Engineer: The target is CoA pyrophosphatase from Gammaproteobacteria.

Target sequence: MMVSELINQAAVMVLLSEGPSGERVLLTRRAEHLNQHAGEIALPGGKWEPADPDLLTTALRETHEEVGIPPWKVEVLGTLPAAYTRRGVKVTPYIGRVAHDVELVANLEELDEMFWIPIEFLKQDKRKRTDRYQHLGKVFWAPAYVYEQHLVWGFTARVLVELLRVHYGVVLQAPEGAC

Starting minibinder: MTVEEFLERYENEELREKLREALEAVREARERGDELSEDEIAERLHDEASKDLPHVAIRAALSFRRLARLVLEER

Computed backbone of the complex, before any changes:
Amino acid sequence: MMVSELINQAAVMVLLSEGPSGERVLLTRRAEHLNQHAGEIALPGGKWEPADPDLLTTALRETHEEVGIPPWKVEVLGTLPAAYTRRGVKVTPYIGRVAHDVELVANLEELDEMFWIPIEFLKQDKRKRTDRYQHLGKVFWAPAYVYEQHLVWGFTARVLVELLRVHYGVVLQAPEGAC
Amino acid sequence: MTVEEFLERYENEELREKLREALEAVREARERGDELSEDEIAERLHDEASKDLPHVAIRAALSFRRLARLVLEER
Repeated sequence: MMVSELINQAAVMVLLSEGPSGERVLLTRRAEHLNQHAGEIALPGGKWEPADPDLLTTALRETHEEVGIPPWKVEVLGTLPAAYTRRGVKVTPYIGRVAHDVELVANLEELDEMFWIPIEFLKQDKRKRTDRYQHLGKVFWAPAYVYEQHLVWGFTARVLVELLRVHYGVVLQAPEGAC
Repeated sequence: MTVEEFLERYENEELREKLREALEAVREARERGDELSEDEIAERLHDEASKDLPHVAIRAALSFRRLARLVLEER
């Protein structure tokens, strides 16, 4: 039993769907009334709870609660490397596929907006800026993108870099000296 | 594979009983002439299991469409 290993960990769901211009990924905008990260663009997900037997359960539970997609409509494809938030929370991203016409139901207590971003937009790598940050003595990086007035940056953007690399085989150019 | 063989893959006995009960209700509805889709059956399984076992039901629900398909393939 590894319950102590999951304390202060989180999971997010990278939801892929077929869209009009190819595959797309679901993002949310956090509700403005939240205590932390209000208004930021995020992936569905949240912190592990003791009743969750694993982080995949966390990702699926939070996805259902936040965007209305029940677990049985998600085809789980795998994971991406864990990443860390600015506050040092270890987050494991899971990749899931849903139908092109999946119904989304926003939980307005958690988010203000949901939107799809085309994978082809991400591949174009039209960065507004490139952010660098340190973790465990290494320099990492994330791009900042603007998509239809949404600023996608920080942890969320880093996960998308890893999605392109691991799932799509597309390696975006890192700044010099960064991982 | 049969429904019962598939149910034995779940380790949680209470979950297996909940799913068995839900599947019997599905069979009765079909005998009355109701046409239920895989998705409708999966939703019923999830709803029933979630009443008492919400986190176990979440994890198990990944396979509920397969279980629904098996019951639909019965005579």

All structures and effects on binding here are a prediction model's judgments, not measurements.

What does the first step, L62I in the binder's helix 4, do?

Analyst: Predicted affinity falls sharply. L62 rests against the target's L60 and V76, while the isoleucine variant cannot be placed with confidence. Isoleucine is similarly hydrophobic but branches nearer the backbone, so shape probably matters here.

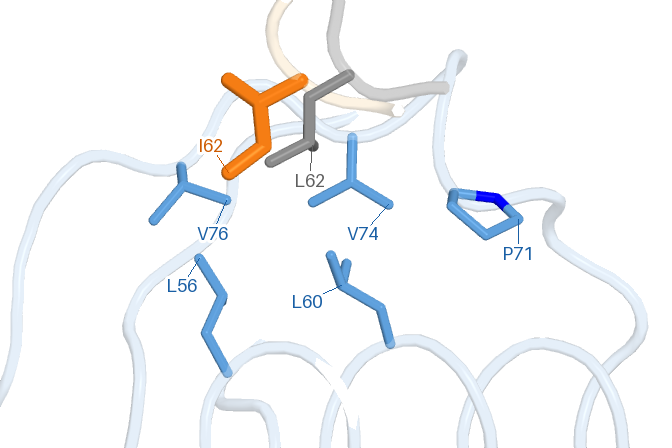
L62I near target L60 and V76, with the old side chain gray, the new one orange and target residues blue. Here and below, any dashes link polar atoms that lie close in one sampled model; the text counts only contacts that most of the models share.

Engineer: And R59M, in the same helix?

Analyst: It ranks far worse. R59 forms a salt bridge with target D54, which neutral methionine cannot make. That loss may be why no reliable binding mode emerges.

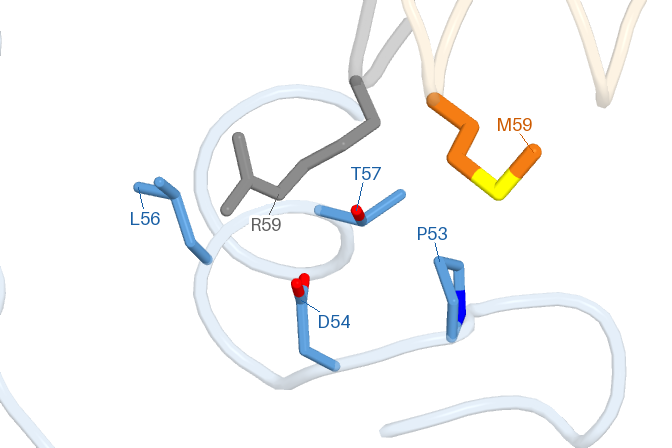
R59M beside target D54, L56 and T57.

Engineer: What about H46V in helix 3?

Analyst: It is computed to be unfavorable. The histidine lies against target W72, and with valine the docking is uncertain. A short, branched side chain may be a poor substitute for a ring.

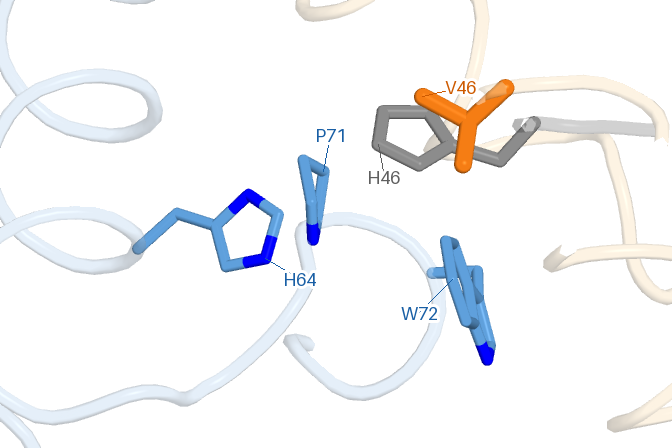
H46V with target H64, P71 and W72.

Engineer: How does E38V, also in helix 3, fare?

Analyst: It is predicted to bind far better and becomes the incumbent. Neither side chain touches the target steadily, so the contacts don't explain the gain.

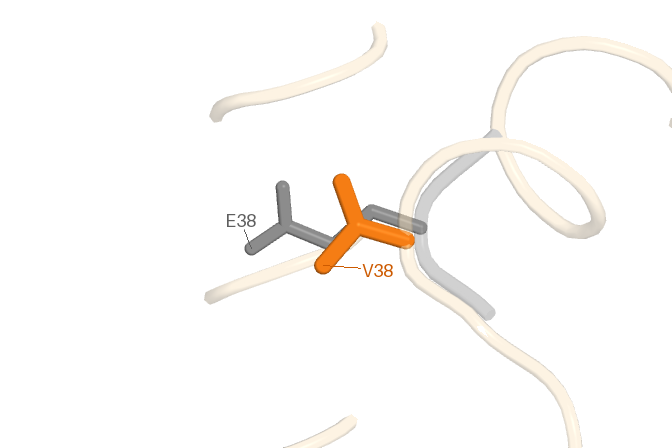
E38V, with no target residue close enough to draw.

Engineer: With V38 carried forward, what does V71F in helix 4 do?

Analyst: It is predicted to destabilize the complex greatly. The binder's V71 has no lasting target contact, yet the variant has no dependable placement. The bulky ring might disturb the binder's own packing.

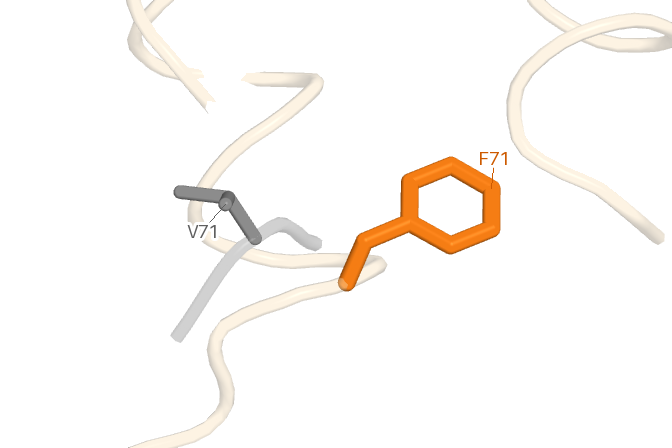
V71F laid onto the earlier design's pose, with no target residue nearby.

Engineer: What if the mutation is L62K?

Analyst: That ranks far worse, with no trustworthy arrangement of the complex. Lysine would bring a charge to where leucine meets the target's nonpolar L60 and V76, and burying it is probably costly.

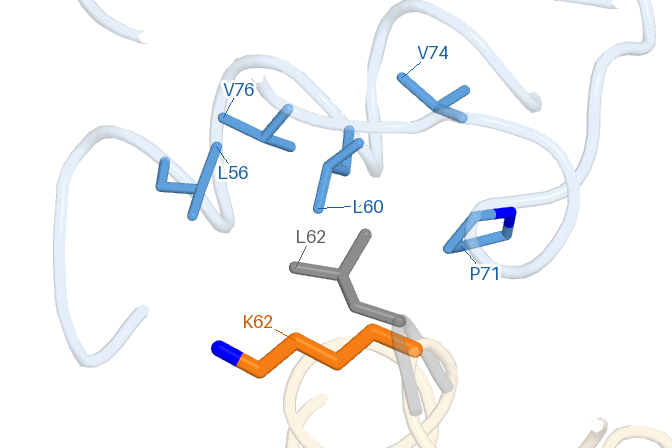
L62K near target L56, L60 and V76.

Engineer: And V71F/E73A, both in helix 4?

Analyst: Predicted affinity drops steeply, and the binder's position becomes uncertain. Neither original residue holds a target contact, so the cause is unclear. E73A evidently does not rescue V71F.

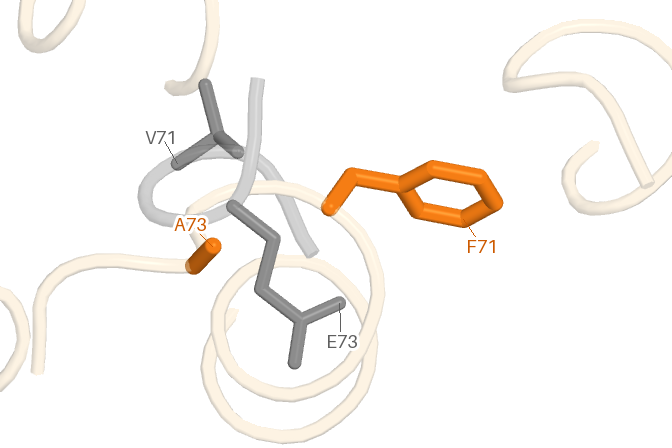
V71F/E73A overlaid on the earlier design's pose, with no target residue in range.

Engineer: How about E43Q/R65Q, spanning helices 3 and 4?

Analyst: The pair is predicted to bind worse. Both glutamines touch target W72, as the charged originals do, but the binder's D39 and A61 lose their contacts with it. Looser packing around the tryptophan may be responsible, though neither mutation can be singled out.

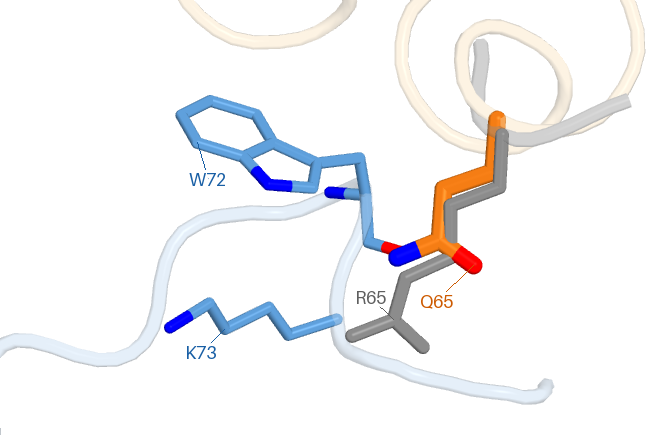
R65Q beside target W72 and K73.

Engineer: What comes of S63G in helix 4?

Analyst: It ranks better, making E38V/S63G the incumbent. Neither serine nor glycine has a steady target contact here, but the binder's R65 now also reaches target K73. Glycine usually weakens helices, though here it may allow a small, useful adjustment.

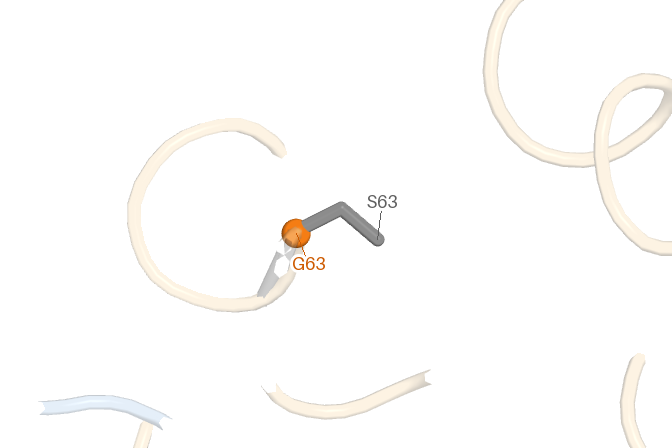
S63G, with no target residue near enough to show.

Engineer: On that background, what about K51E in helix 3?

Analyst: The charge reversal is computed to be unfavorable. Neither residue engages the target consistently, but the binder's R59 loses its packing against target D54 and T57, which suggests an indirect effect.

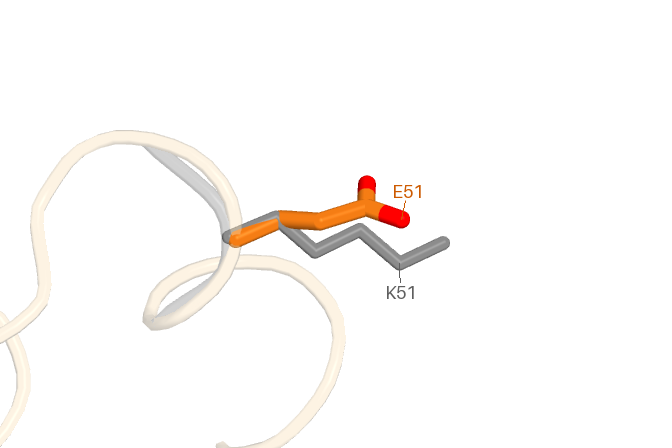
K51E, with no target residue within drawing distance.

Engineer: And E43R/I58V, in helices 3 and 4?

Analyst: Predicted affinity falls. R43 still meets target W72, and V58 keeps isoleucine's target partners, T57, L60, R61 and P71. The binder's H55 gains contact with target R61, while its R59 stops packing against target D54 and T57. The smaller valine might shift how the helix sits, but the arginine could also be responsible.

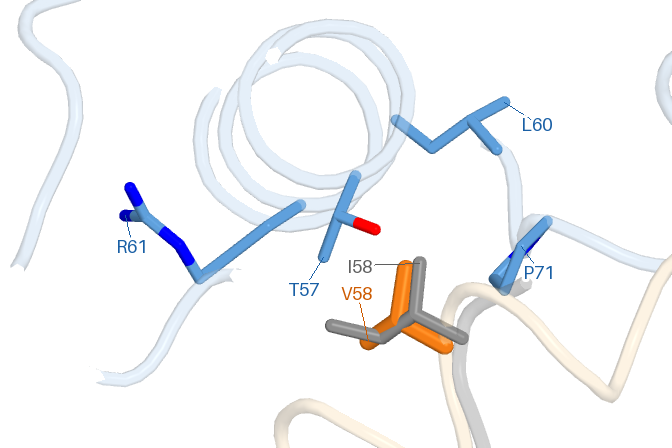
I58V among target T57, L60, R61 and P71.

Engineer: What does H46F/R65M do?

Analyst: It ranks far worse. F46 keeps histidine's contacts with target P71 and W72 and adds H64, while M65 keeps target W72 but loses K73. The binder's D39 also leaves W72, and its R59 no longer nestles against target D54 and T57. These losses may outweigh the new contact, although the mutations' effects cannot be separated.

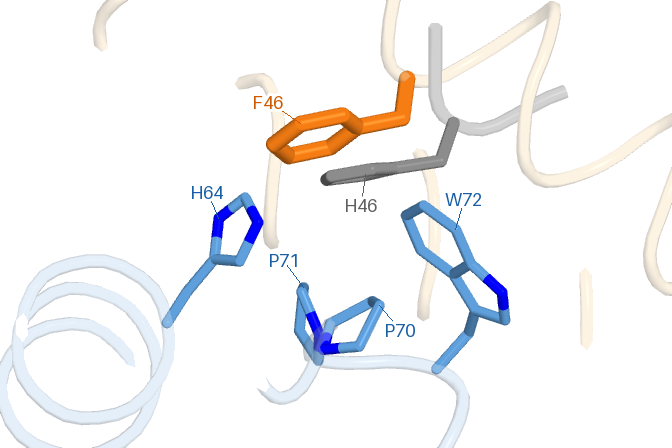
H46F with target H64, P71 and W72.

Engineer: How does L62W compare with the incumbent?

Analyst: It is predicted to bind much worse, and no convincing pose emerges. Tryptophan is probably too large for leucine's place against target L60 and V76. Together with isoleucine and lysine, it suggests a site selective for size and shape as well as hydrophobicity.

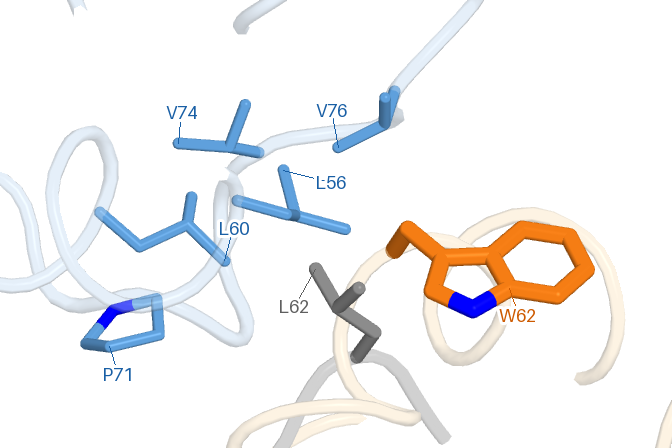
L62W near target L60, V74 and V76.

Engineer: And its neighbor, A61F?

Analyst: That is computed to be strongly unfavorable. The binder's alanine sits against target P71 and W72, whereas the variant cannot be docked reliably. A space that suits a methyl group likely has no room for a phenyl ring.

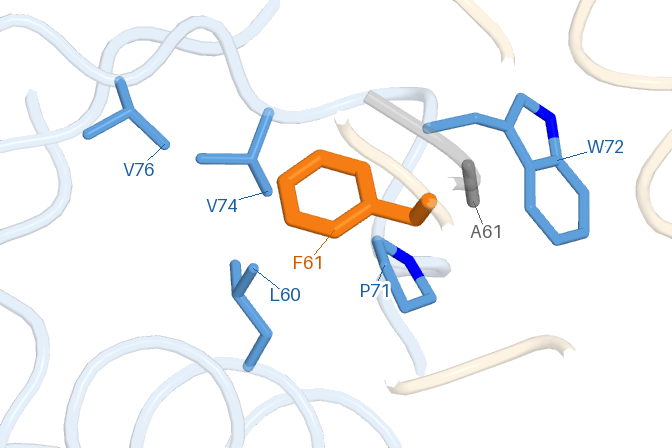
A61F near target L60, P71 and W72.

Engineer: What happens with H55R in helix 4?

Analyst: Predicted affinity is essentially unchanged, so the incumbent stays. Histidine touches target A51 and hydrogen-bonds to D52. Arginine keeps the A51 contact and forms salt bridges with target E49 and D52, but also lies against the target's positive R61. Attraction and repulsion may roughly cancel.

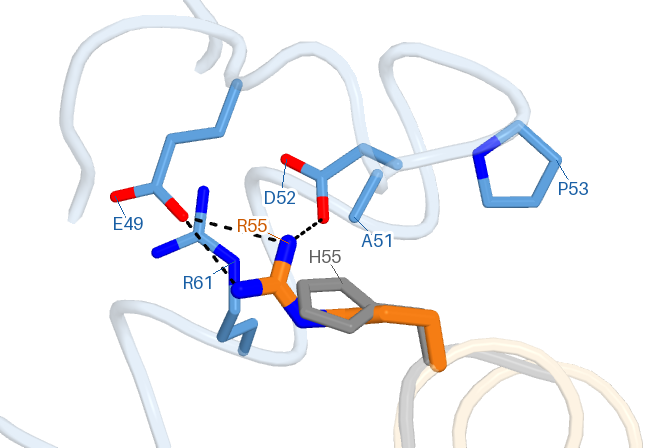
H55R with target E49, A51, D52 and R61.

Engineer: What about R59Y?

Analyst: It is predicted to destabilize the complex severely. Arginine lies along target D54, L56 and T57 and pairs with the charge of D54, whereas tyrosine only grazes target P53, D54 and T57. As with methionine, the missing positive charge is a plausible cause.

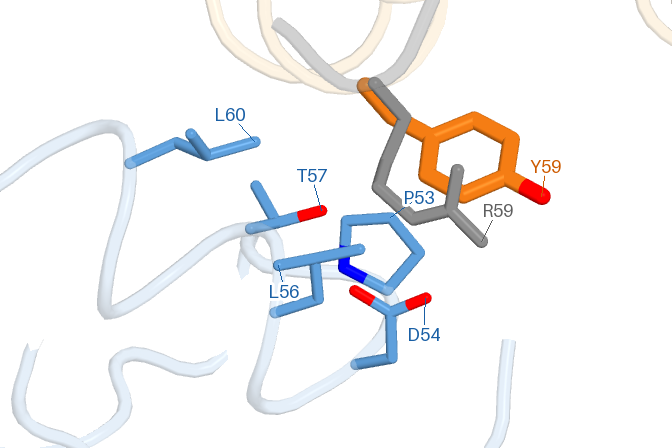
R59Y beside target P53, D54, L56 and T57.

Engineer: How does D39W/H46S in helix 3 turn out?

Analyst: It ranks far worse. W39 keeps aspartate's contact with target W72 and adds K73, but the binder's R65 loses both. S46 retains target W72 and gives up P71. Tryptophan may displace the arginine, or serine may leave a gap, and this step cannot distinguish the two.

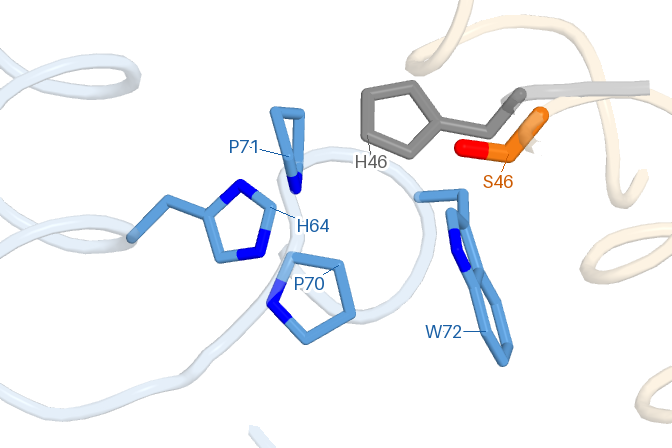
H46S near target H64, P71 and W72.

Engineer: And H46Y/R75Q, in helix 3 and the binder's terminal loop?

Analyst: Predicted affinity rises, and this becomes the incumbent. Y46 preserves the contacts with target P71 and W72 and extends to H64, while position 75 has no steady target contact before or after. Broader aromatic packing is a plausible reason, but neither mutation appears alone. Phenylalanine reaches the same residues in H46F/R65M, so those contacts do not guarantee a gain.

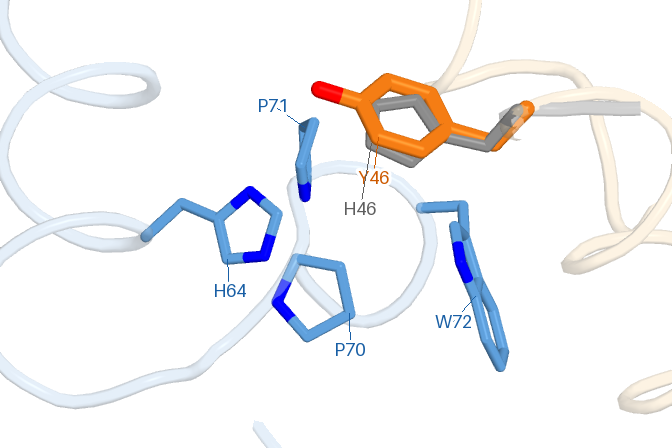
H46Y with target H64, P70, P71 and W72.

Engineer: Which design is best overall?

Analyst: E38V/H46Y/S63G/R75Q, which has a confidently modelled interface and is predicted to bind far better than the start.

Final sequence: MTVEEFLERYENEELREKLREALEAVREARERGDELSVDEIAERLYDEASKDLPHVAIRAALGFRRLARLVLEEQ

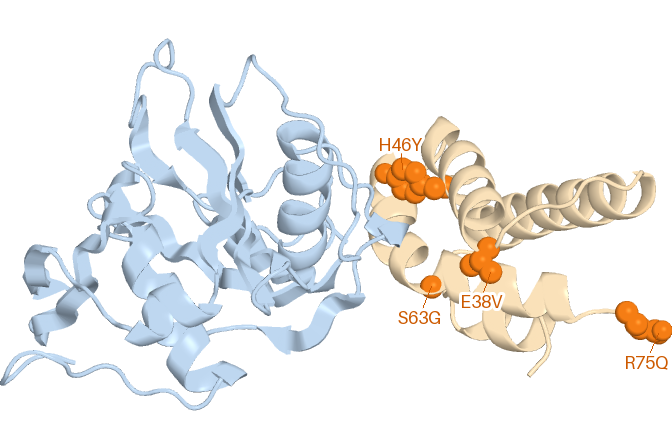
The whole final complex, with the target pale blue, the binder pale orange and side chains that differ from the start as orange spheres.

Engineer: So what does this target want from a binder?

Analyst: The predictions favor closely fitted nonpolar side chains on the binder's helix 4: I58 against target T57, L60, R61 and P71, a small alanine at 61 against target P71 and W72, and leucine at 62 against target L60 and V76. Beside these, they favor partners for the target's acidic loop, with arginine at 59 for D54 and histidine or arginine at 55 for D52.

Target W72 is surrounded by the binder's D39, A42, E43, Y46, A61 and R65. A ring seems to suit position 46, and the long arginine at 65 also reaches target K73. V38 and G63 are favored without steady target contacts, so positions outside the interface deserve attention too.

The predictions argue against bulk at binder position 61, altered shape or charge at 62, a neutral residue at 59, valine at 46, glutamate at 51 and phenylalanine at 71. They also disfavor combinations that add a contact while loosening the existing packing of the binder's R59 or R65.